Designing a minibinder against a Barwin domain-containing protein from Xylariales

Target sequence: MFSLTKIVAAVGLVATSAVAFTGDLTHYDAGLGACGWTNTASDMIVALAIAQYGTDANPNNAAVCGKQIAINYNGKTVVAEVVDKCWGCASGDIDVSNAVFSQLTDLGVGRVQVTWDFI

Starting binder: MLTKKEVKEYIKTLTAKELREYMKEEFGFNPSSPPGDGDDEIDEEVLEEFLQDAEFIIDLQMPQ

A model of the two together, with the target as the first chain:
Amino acid sequence: MFSLTKIVAAVGLVATSAVAFTGDLTHYDAGLGACGWTNTASDMIVALAIAQYGTDANPNNAAVCGKQIAINYNGKTVVAEVVDKCWGCASGDIDVSNAVFSQLTDLGVGRVQVTWDFI
Amino acid sequence: MLTKKEVKEYIKTLTAKELREYMKEEFGFNPSSPPGDGDDEIDEEVLEEFLQDAEFIIDLQMPQ
């Protein structure tokens, strides 16, 4: 009898490749955001550029609201939740809470280049 | 004193910097913007997007 059990091991290991975003990481004073929630500097949150956030007339309706991103810098990875639209970001730039930024580098650096992607 | 409609008309007269300051002060709405990126770098398309968001916030928060 040829074994059917050899099939199972291959099913769960489909590797996917995605092109991560590259952009500047900055930090901002969180408050009432475009997703309709109020956040603070200690929350693990991110604002996306308009190109990634979208342009719905009701900004609370953005599909990205509540999604998580993984941010990579200098061998570190931090996860943040999308809560806001960034007014001054170029496409691919992200603006984060102090809590997120300080886990990656010193707040006083102000701006560094990172990669990130939705998870 | 101003109605919802009058506030919406008023904000259309503002520059991007004035709009940000007005919405923050009056409604607590201050969308993220990186330090050092002044509102002087916002083009008209971006300003129109934020006017749209501002009108939504006004609709939500003002009882009329």

Every structure and binding change described here is a computational prediction, not an experimental observation.

1. What does F29A+Q52A+D53E do to the starting binder? The variant is predicted to bind far worse. Originally, binder Phe29 rests on target Leu32, Gln52 hydrogen-bonds to the backbone of target Thr55, and Asp53 forms a salt bridge with target Lys85. The variant has no reliable modelled placement, so the damage cannot be traced to any one swap.

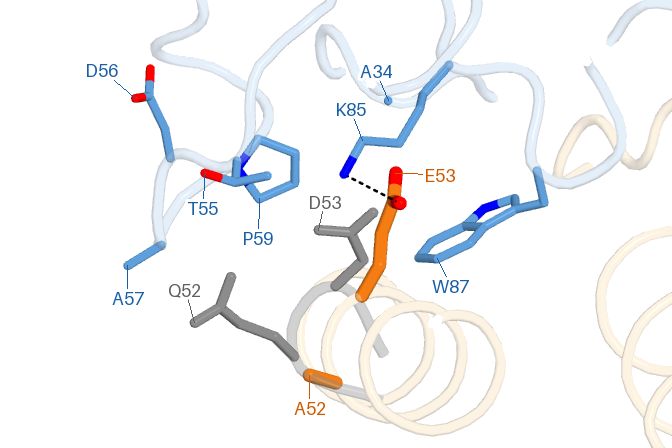
D53E and Q52A near target Thr55, Ala57, Pro59 and Lys85, with old side chains gray, new ones orange and target residues blue. These views use one predicted model apiece and draw its polar contacts as dashes; a bond that most other predictions lack is treated as absent in the text.

2. How does P35D+E49S fare? Predicted binding is worse. Binder position 35, in a loop, trades packing on target Thr26 for a salt bridge with target Arg111. On the binder's third helix, Ser49 hydrogen-bonds to target Lys85, but lacks the glutamate's salt bridge and its packing on target Ile50 and Thr55. Serine may be too small to cover this patch.

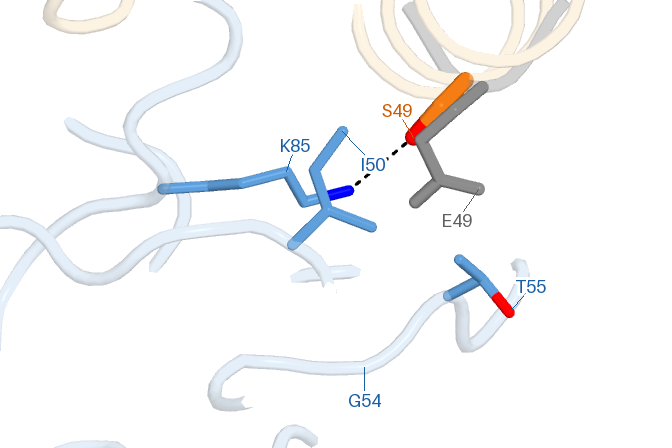
E49S beside target Ile50, Thr55 and Lys85.

3. What happens with two tryptophans, S32W+F56W? This variant is predicted to bind worse. Binder Ser32 sits against target Tyr28, Cys86 and Asp95, hydrogen-bonding to Asp84, Trp87 and Asp95. Trp32 loses those bonds and lies on target Trp87 and Gly88 instead, which suggests that the site suits a small polar residue. Binder Trp56 gains a hydrogen bond to target Asn58 but leaves Asn60.

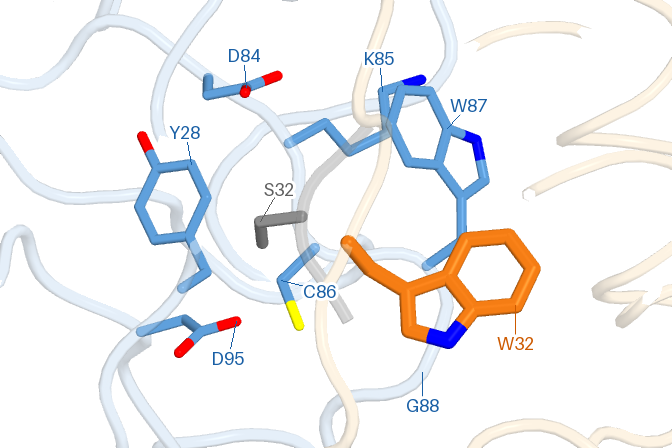
S32W among target Tyr28, Asp84, Cys86, Trp87, Gly88 and Asp95.

4. What comes of N30Q+S33Y in the binder's loop? The pair is predicted to bind better and becomes the current lead. Binder Asn30 only grazed target Leu32, whereas the longer Gln30 hydrogen-bonds to the backbone of target Asp29 and Ala30, rests on Gly31 and pairs its own backbone with that of Leu32. Binder Tyr33 gives up a backbone hydrogen bond to target Asp95 and lays its ring on Trp87 and Gly88. Either swap could account for the gain.

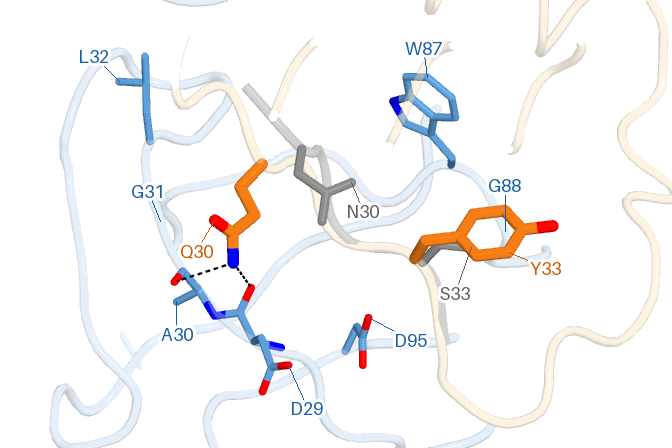
N30Q and S33Y with target Asp29, Ala30, Gly31, Leu32, Trp87 and Gly88.

5. Where does F29Y+G36D take the current lead? It is predicted to bind worse. Binder Tyr29 covers target Leu32 and Gly33 just as phenylalanine did, and Asp36, like the glycine before it, finds no lasting partner. The contacts do not explain the decline.

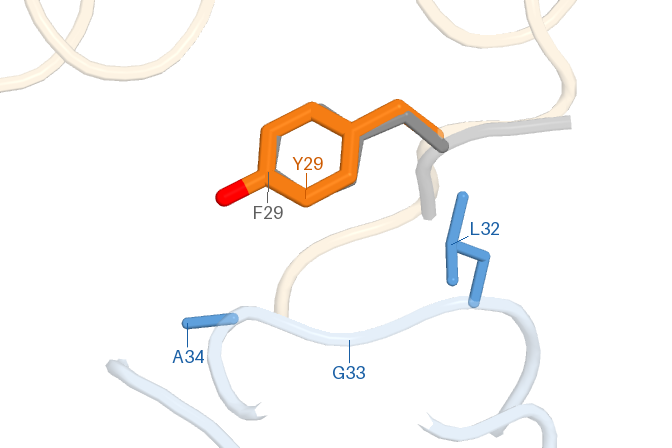
F29Y beside target Leu32, Gly33 and Ala34.

6. What is the effect of A16L+R20Y+I42V+Q52E? Binding is predicted to be worse. Leu16 and Tyr20, on the binder's second helix, now press on target Trp87, while Val42 loses a faint contact with it. Binder Glu52 drops the glutamine's hydrogen bonds to the backbone of target Thr55 and Asp56. A glutamate cannot donate hydrogen bonds to backbone carbonyls, which may contribute to the loss.

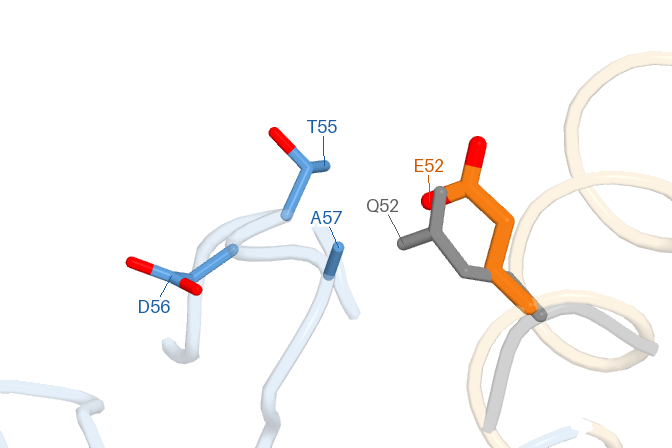
Q52E near target Thr55, Asp56 and Ala57.

7. How does the binder respond to F29Y+F56V? The prediction is for worse binding. Binder Tyr29 keeps the same partners. On the third helix, Phe56 spans target Asn58, Pro59 and Asn60, but the smaller valine misses Asn60. Nearby, binder Glu49 leaves target Ile50, and Gln52 lets go of target Thr55 and Ala57, so the large ring may help seat this helix.

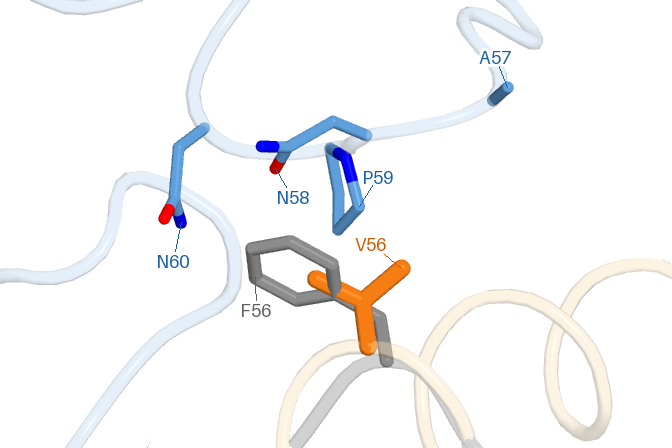
F56V against target Asn58, Pro59 and Asn60.

8. And what of F29Y+I57T? The variant is predicted to bind worse. Binder Tyr29 still covers target Leu32 and Gly33, and Thr57 brushes Leu32 as lightly as isoleucine did. Binder Gly28 gains a backbone hydrogen bond with target Leu32, while Gln52 loses its bond to target Thr55. These small shifts give no clear cause.

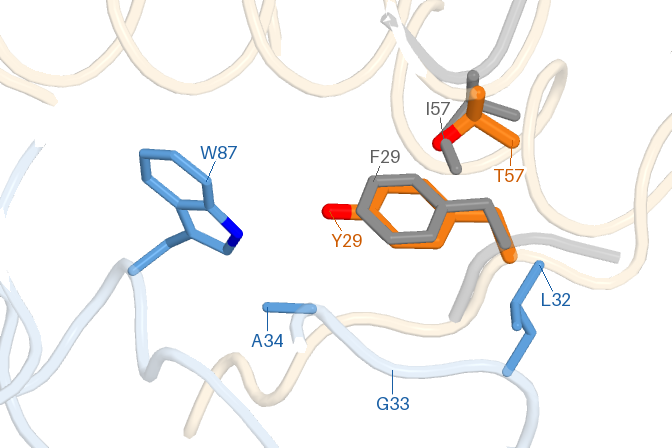
F29Y and I57T around target Leu32, Gly33, Ala34 and Trp87.

9. What follows from Q30K+E49L+F56Q? Predicted binding is far worse. Binder Lys30 forms a salt bridge with target Asp29 in place of the glutamine's hydrogen bonds to the target backbone. Leu49 exchanges the salt bridge with target Lys85 for packing on Trp87. Gln56 falls short of target Asn60, and binder Gln52 again leaves target Thr55 and Ala57. With so much altered, no single swap can be blamed.

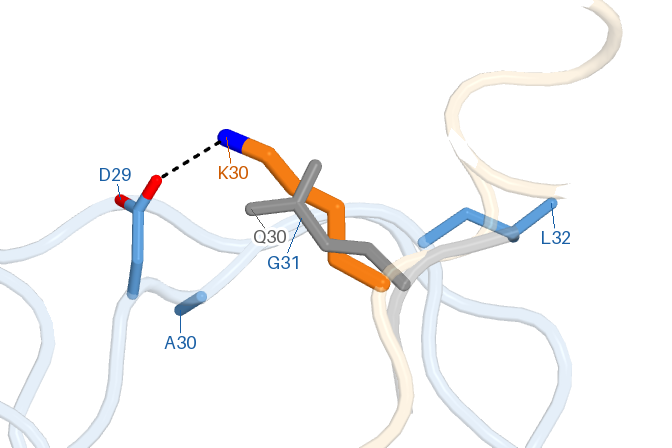
Q30K beside target Asp29, Ala30, Gly31 and Leu32.

10. What does F29T+Y33F change? The binder is predicted to bind worse. Its Thr29 scarcely reaches target Leu32, and Phe33 holds target Trp87 but not Gly88. Their neighbours loosen too: binder Gln30, Pro31 and Ser32 lose contacts with target Asp29, Trp87 and Asp84, respectively. The larger side chains may brace the whole loop.

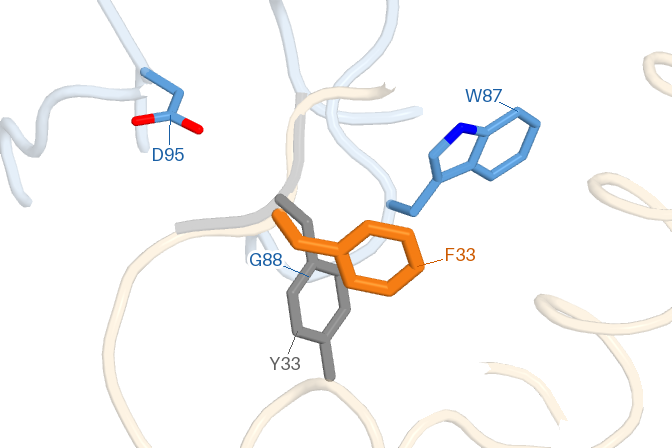
Y33F near target Trp87, Gly88 and Asp95.

11. How does Q30N+P34S compare with the current lead? It is predicted to bind worse. The shorter binder Asn30 keeps the hydrogen bond to target Asp29 but misses Ala30 and Gly31. Binder Pro34 was nestled against target Thr26, Cys86 and Gly88, whereas Ser34 hydrogen-bonds to target Arg111 instead. Proline probably both fills this spot and stiffens the loop.

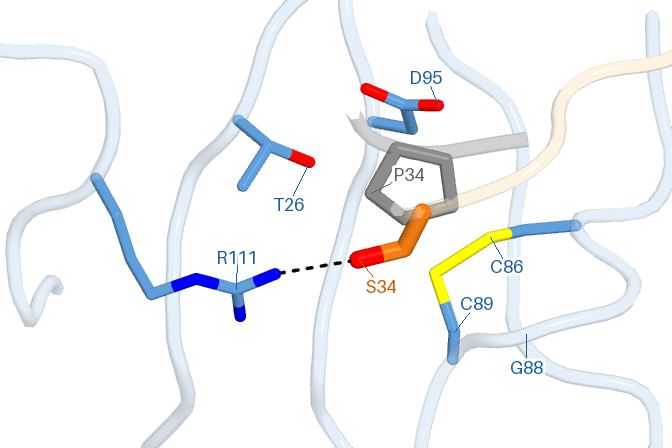
P34S among target Thr26, Cys86, Gly88 and Arg111.

12. What results from Q30H+D37K? Worse binding is predicted. Binder His30 bonds to the backbone of target Asp29 and rests on Ala30 and Gly31, but loses the hydrogen bonds to Ala30 and Leu32. Binder Lys37 only skims target Gly88, where aspartate had no stable contact. The rigid histidine ring may fit this stretch of backbone less well than glutamine.

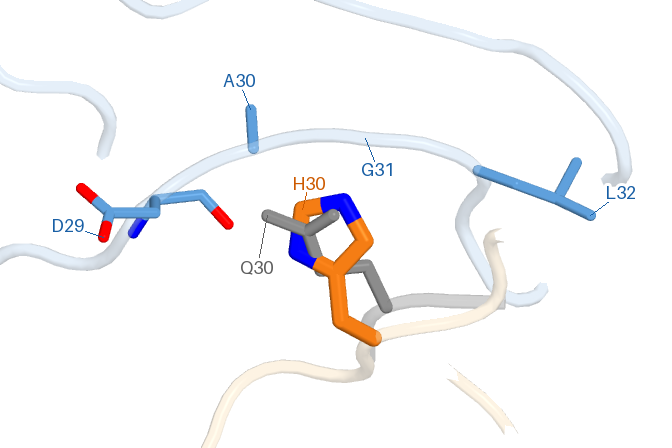
Q30H beside target Asp29, Ala30, Gly31 and Leu32.

13. What happens under A16P+R20I+P34I+D53I? The variant is predicted to bind far worse. Binder Ala16 and Arg20 had only slight contact with target Trp87, but the other swaps remove Pro34 from its niche and the Asp53 salt bridge to target Lys85. Proline can also disturb a helix. No dependable bound arrangement emerges, so these causes remain possibilities.

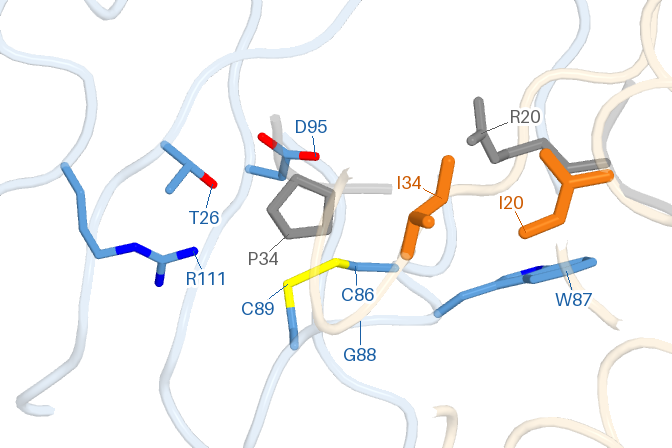
P34I and R20I, with the variant laid onto the earlier design's pose, near target Thr26, Cys86, Trp87 and Gly88.

14. How does V46L+F50Y, on the binder's third helix, turn out? Binding is predicted to be far worse. Both new side chains still touch target Trp87, but Leu46 loses the valine's contact with target Ile50, and binder Glu49 parts from target Ile50 and Lys85. The added bulk may shift the helix in a space that is already snug.

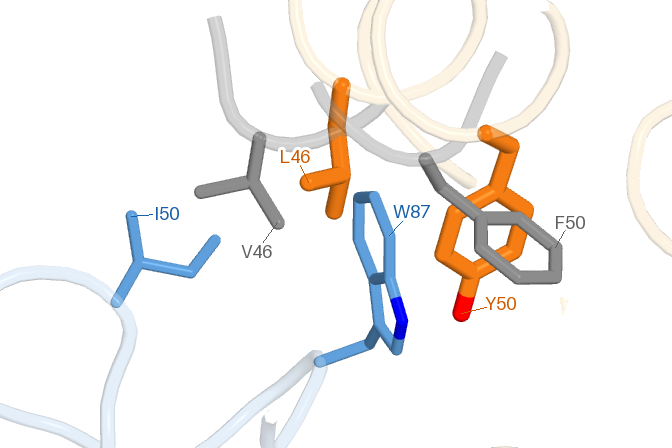
V46L+F50Y against target Ile50 and Trp87.

15. What does Q30N+P34S+E49D+M62F bring? This combination is predicted to bind far worse. Binder Asn30 again misses target Ala30 and Gly31, and Ser34 only grazes target Gly88 and Arg111. Asp49 retains the salt bridge with target Lys85 but no longer reaches Ile50, while position 62 stays clear of the target. Binder Ser32 also loses its bond to target Asp84. Thinner packing in both loop and helix plausibly adds up.

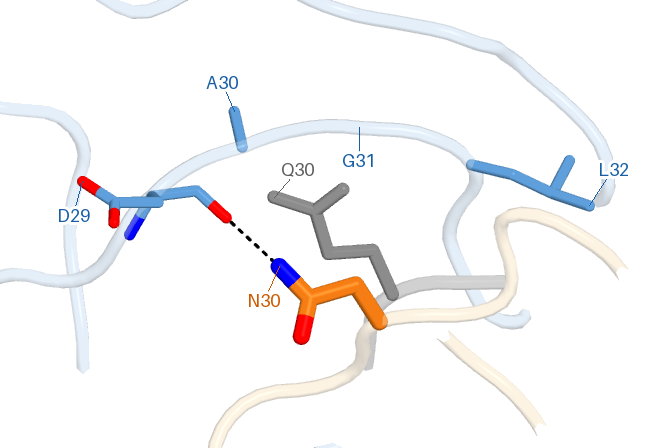
Q30N beside target Asp29, Ala30, Gly31 and Leu32.

16. What is the outcome of F29Y+G36D+D37K? The variant is predicted to bind better and becomes the current lead. Binder Tyr29 now extends beyond target Leu32 and Gly33 to Ala34, and Asp36 forms a salt bridge with target Arg111. Only D37K separates this from variant 5, so it makes the difference in this setting, even though Lys37 lies near the similarly charged Arg111. Perhaps removing the neighbouring negative charge lets Asp36 settle against the arginine.

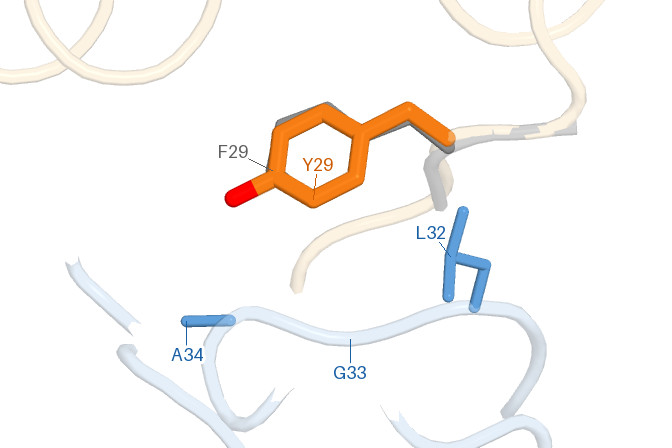
F29Y against target Leu32, Gly33 and Ala34.

17. What does P35D+E49L do here? Predicted binding is better, and both swaps join the current lead. Binder Pro35 hardly met target His27, but Asp35 hydrogen-bonds to it, including backbone to backbone, and lies against both His27 and Tyr28. Binder Leu49 gives up the salt bridge with target Lys85 and adds Trp87 to its packing on Ile50 and Thr55, a largely greasy patch suited to leucine. Binder Ser32, Lys37 and Asp53 gain contacts as well. Each swap appeared earlier in a losing variant, so context seems to matter.

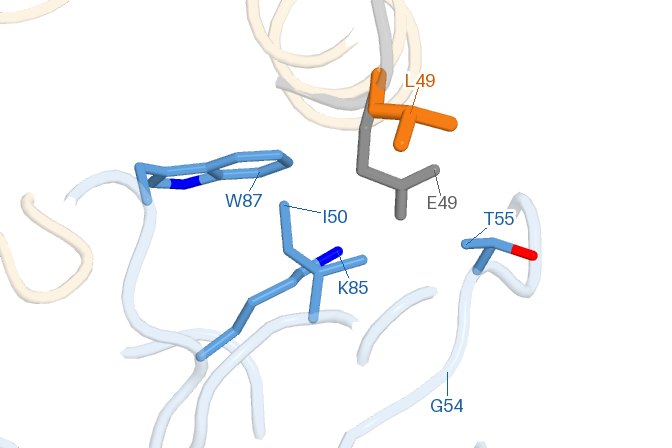
E49L among target Ile50, Thr55, Lys85 and Trp87.

18. How does F27M+Q30L play out? The variant is predicted to bind far worse. Binder position 27 only brushes target Leu32, before and after. Leu30 keeps the contacts with target Gly31 and Leu32, but its nonpolar side chain cannot hydrogen-bond to the backbone of Asp29, and binder Ser32 stops packing on target Asp95. The lost bond is a likely contributor, though Phe27 might also support the binder's own fold.

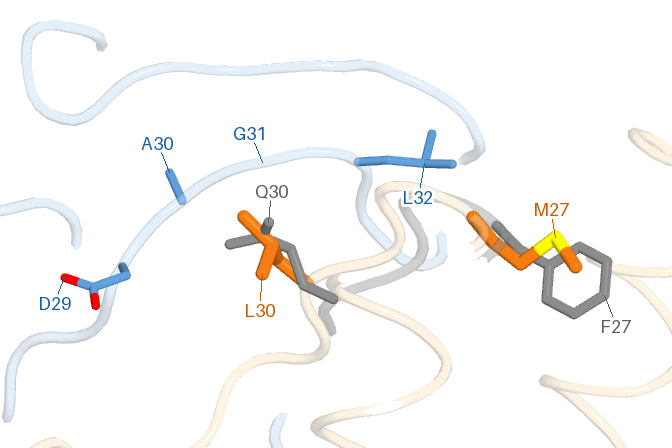
Q30L and F27M near target Asp29, Ala30, Gly31 and Leu32.

19. What comes of I42M+Q52R+I57V+I58V? It is predicted to bind better and becomes the current lead. Binder Met42 settles on target Trp87, which isoleucine only skimmed. Arg52, a long hydrogen-bond donor, leaves target Ala57 but bonds to the backbone of both Thr55 and Asp56. Neither valine makes lasting target contact. Some contacts fade, including binder Tyr29 with target Ala34 and binder Val46 with target Ile50. Met42 and Arg52 are plausible sources of the gain, but neither is tested alone.

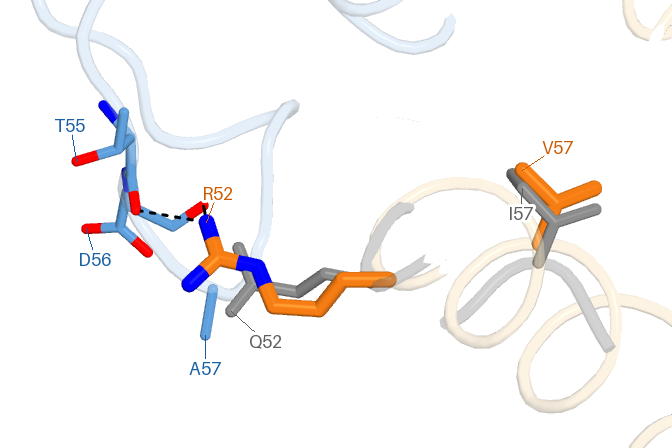
Q52R and I57V, with target Thr55, Asp56 and Ala57.

Variant 19 is the best design overall, carrying the swaps from variants 4, 16, 17 and 19. It is predicted to bind far better than the starting binder, with a confidently modelled interface.

Final binder: MLTKKEVKEYIKTLTAKELREYMKEEFGYQPSYPDDKGDDEMDEEVLELFLRDAEFVVDLQMPQ

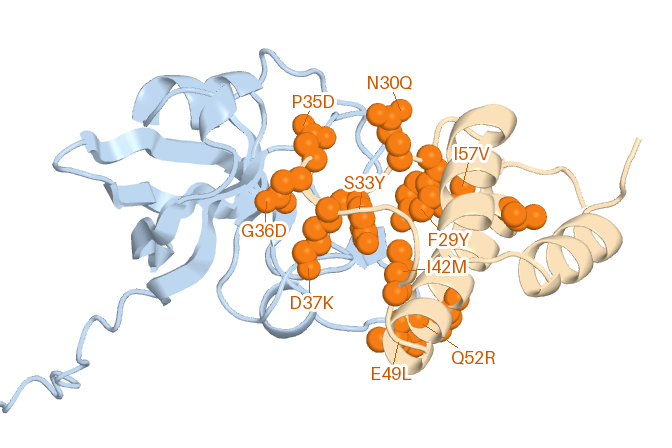
The final complex, with the target pale blue, the binder pale orange and side chains that differ from the start shown as orange spheres.

What does this target want from a binder? Since the swaps come in groups, the preferences at single positions are inferences. The predictions favor surrounding target Trp87 with nonpolar or aromatic side chains: binder Pro31, Tyr33, Met42, Val46, Leu49 and Phe50. In the binder's loop, they favor an aromatic ring at 29 over target Leu32, glutamine at 30 to bond with the target backbone, a small serine at 32 beside target Asp95, and proline at 34. Binder Asp35 suits target His27, and Asp36 pairs with target Arg111 when accompanied by Lys37. Along the third helix, they favor a hydrogen-bond donor at 52 for the backbone of target Thr55 and Asp56, aspartate at 53 for target Lys85, and phenylalanine at 56 across target Asn58, Pro59 and Asn60.

The predictions argue against bulk at binder position 32, enlarging 46 and 50 together, shrinking 29, 49 or 56, and replacing Gln30, Pro34 or Asp53. They also discourage trading close packing or backbone hydrogen bonds for a new salt bridge.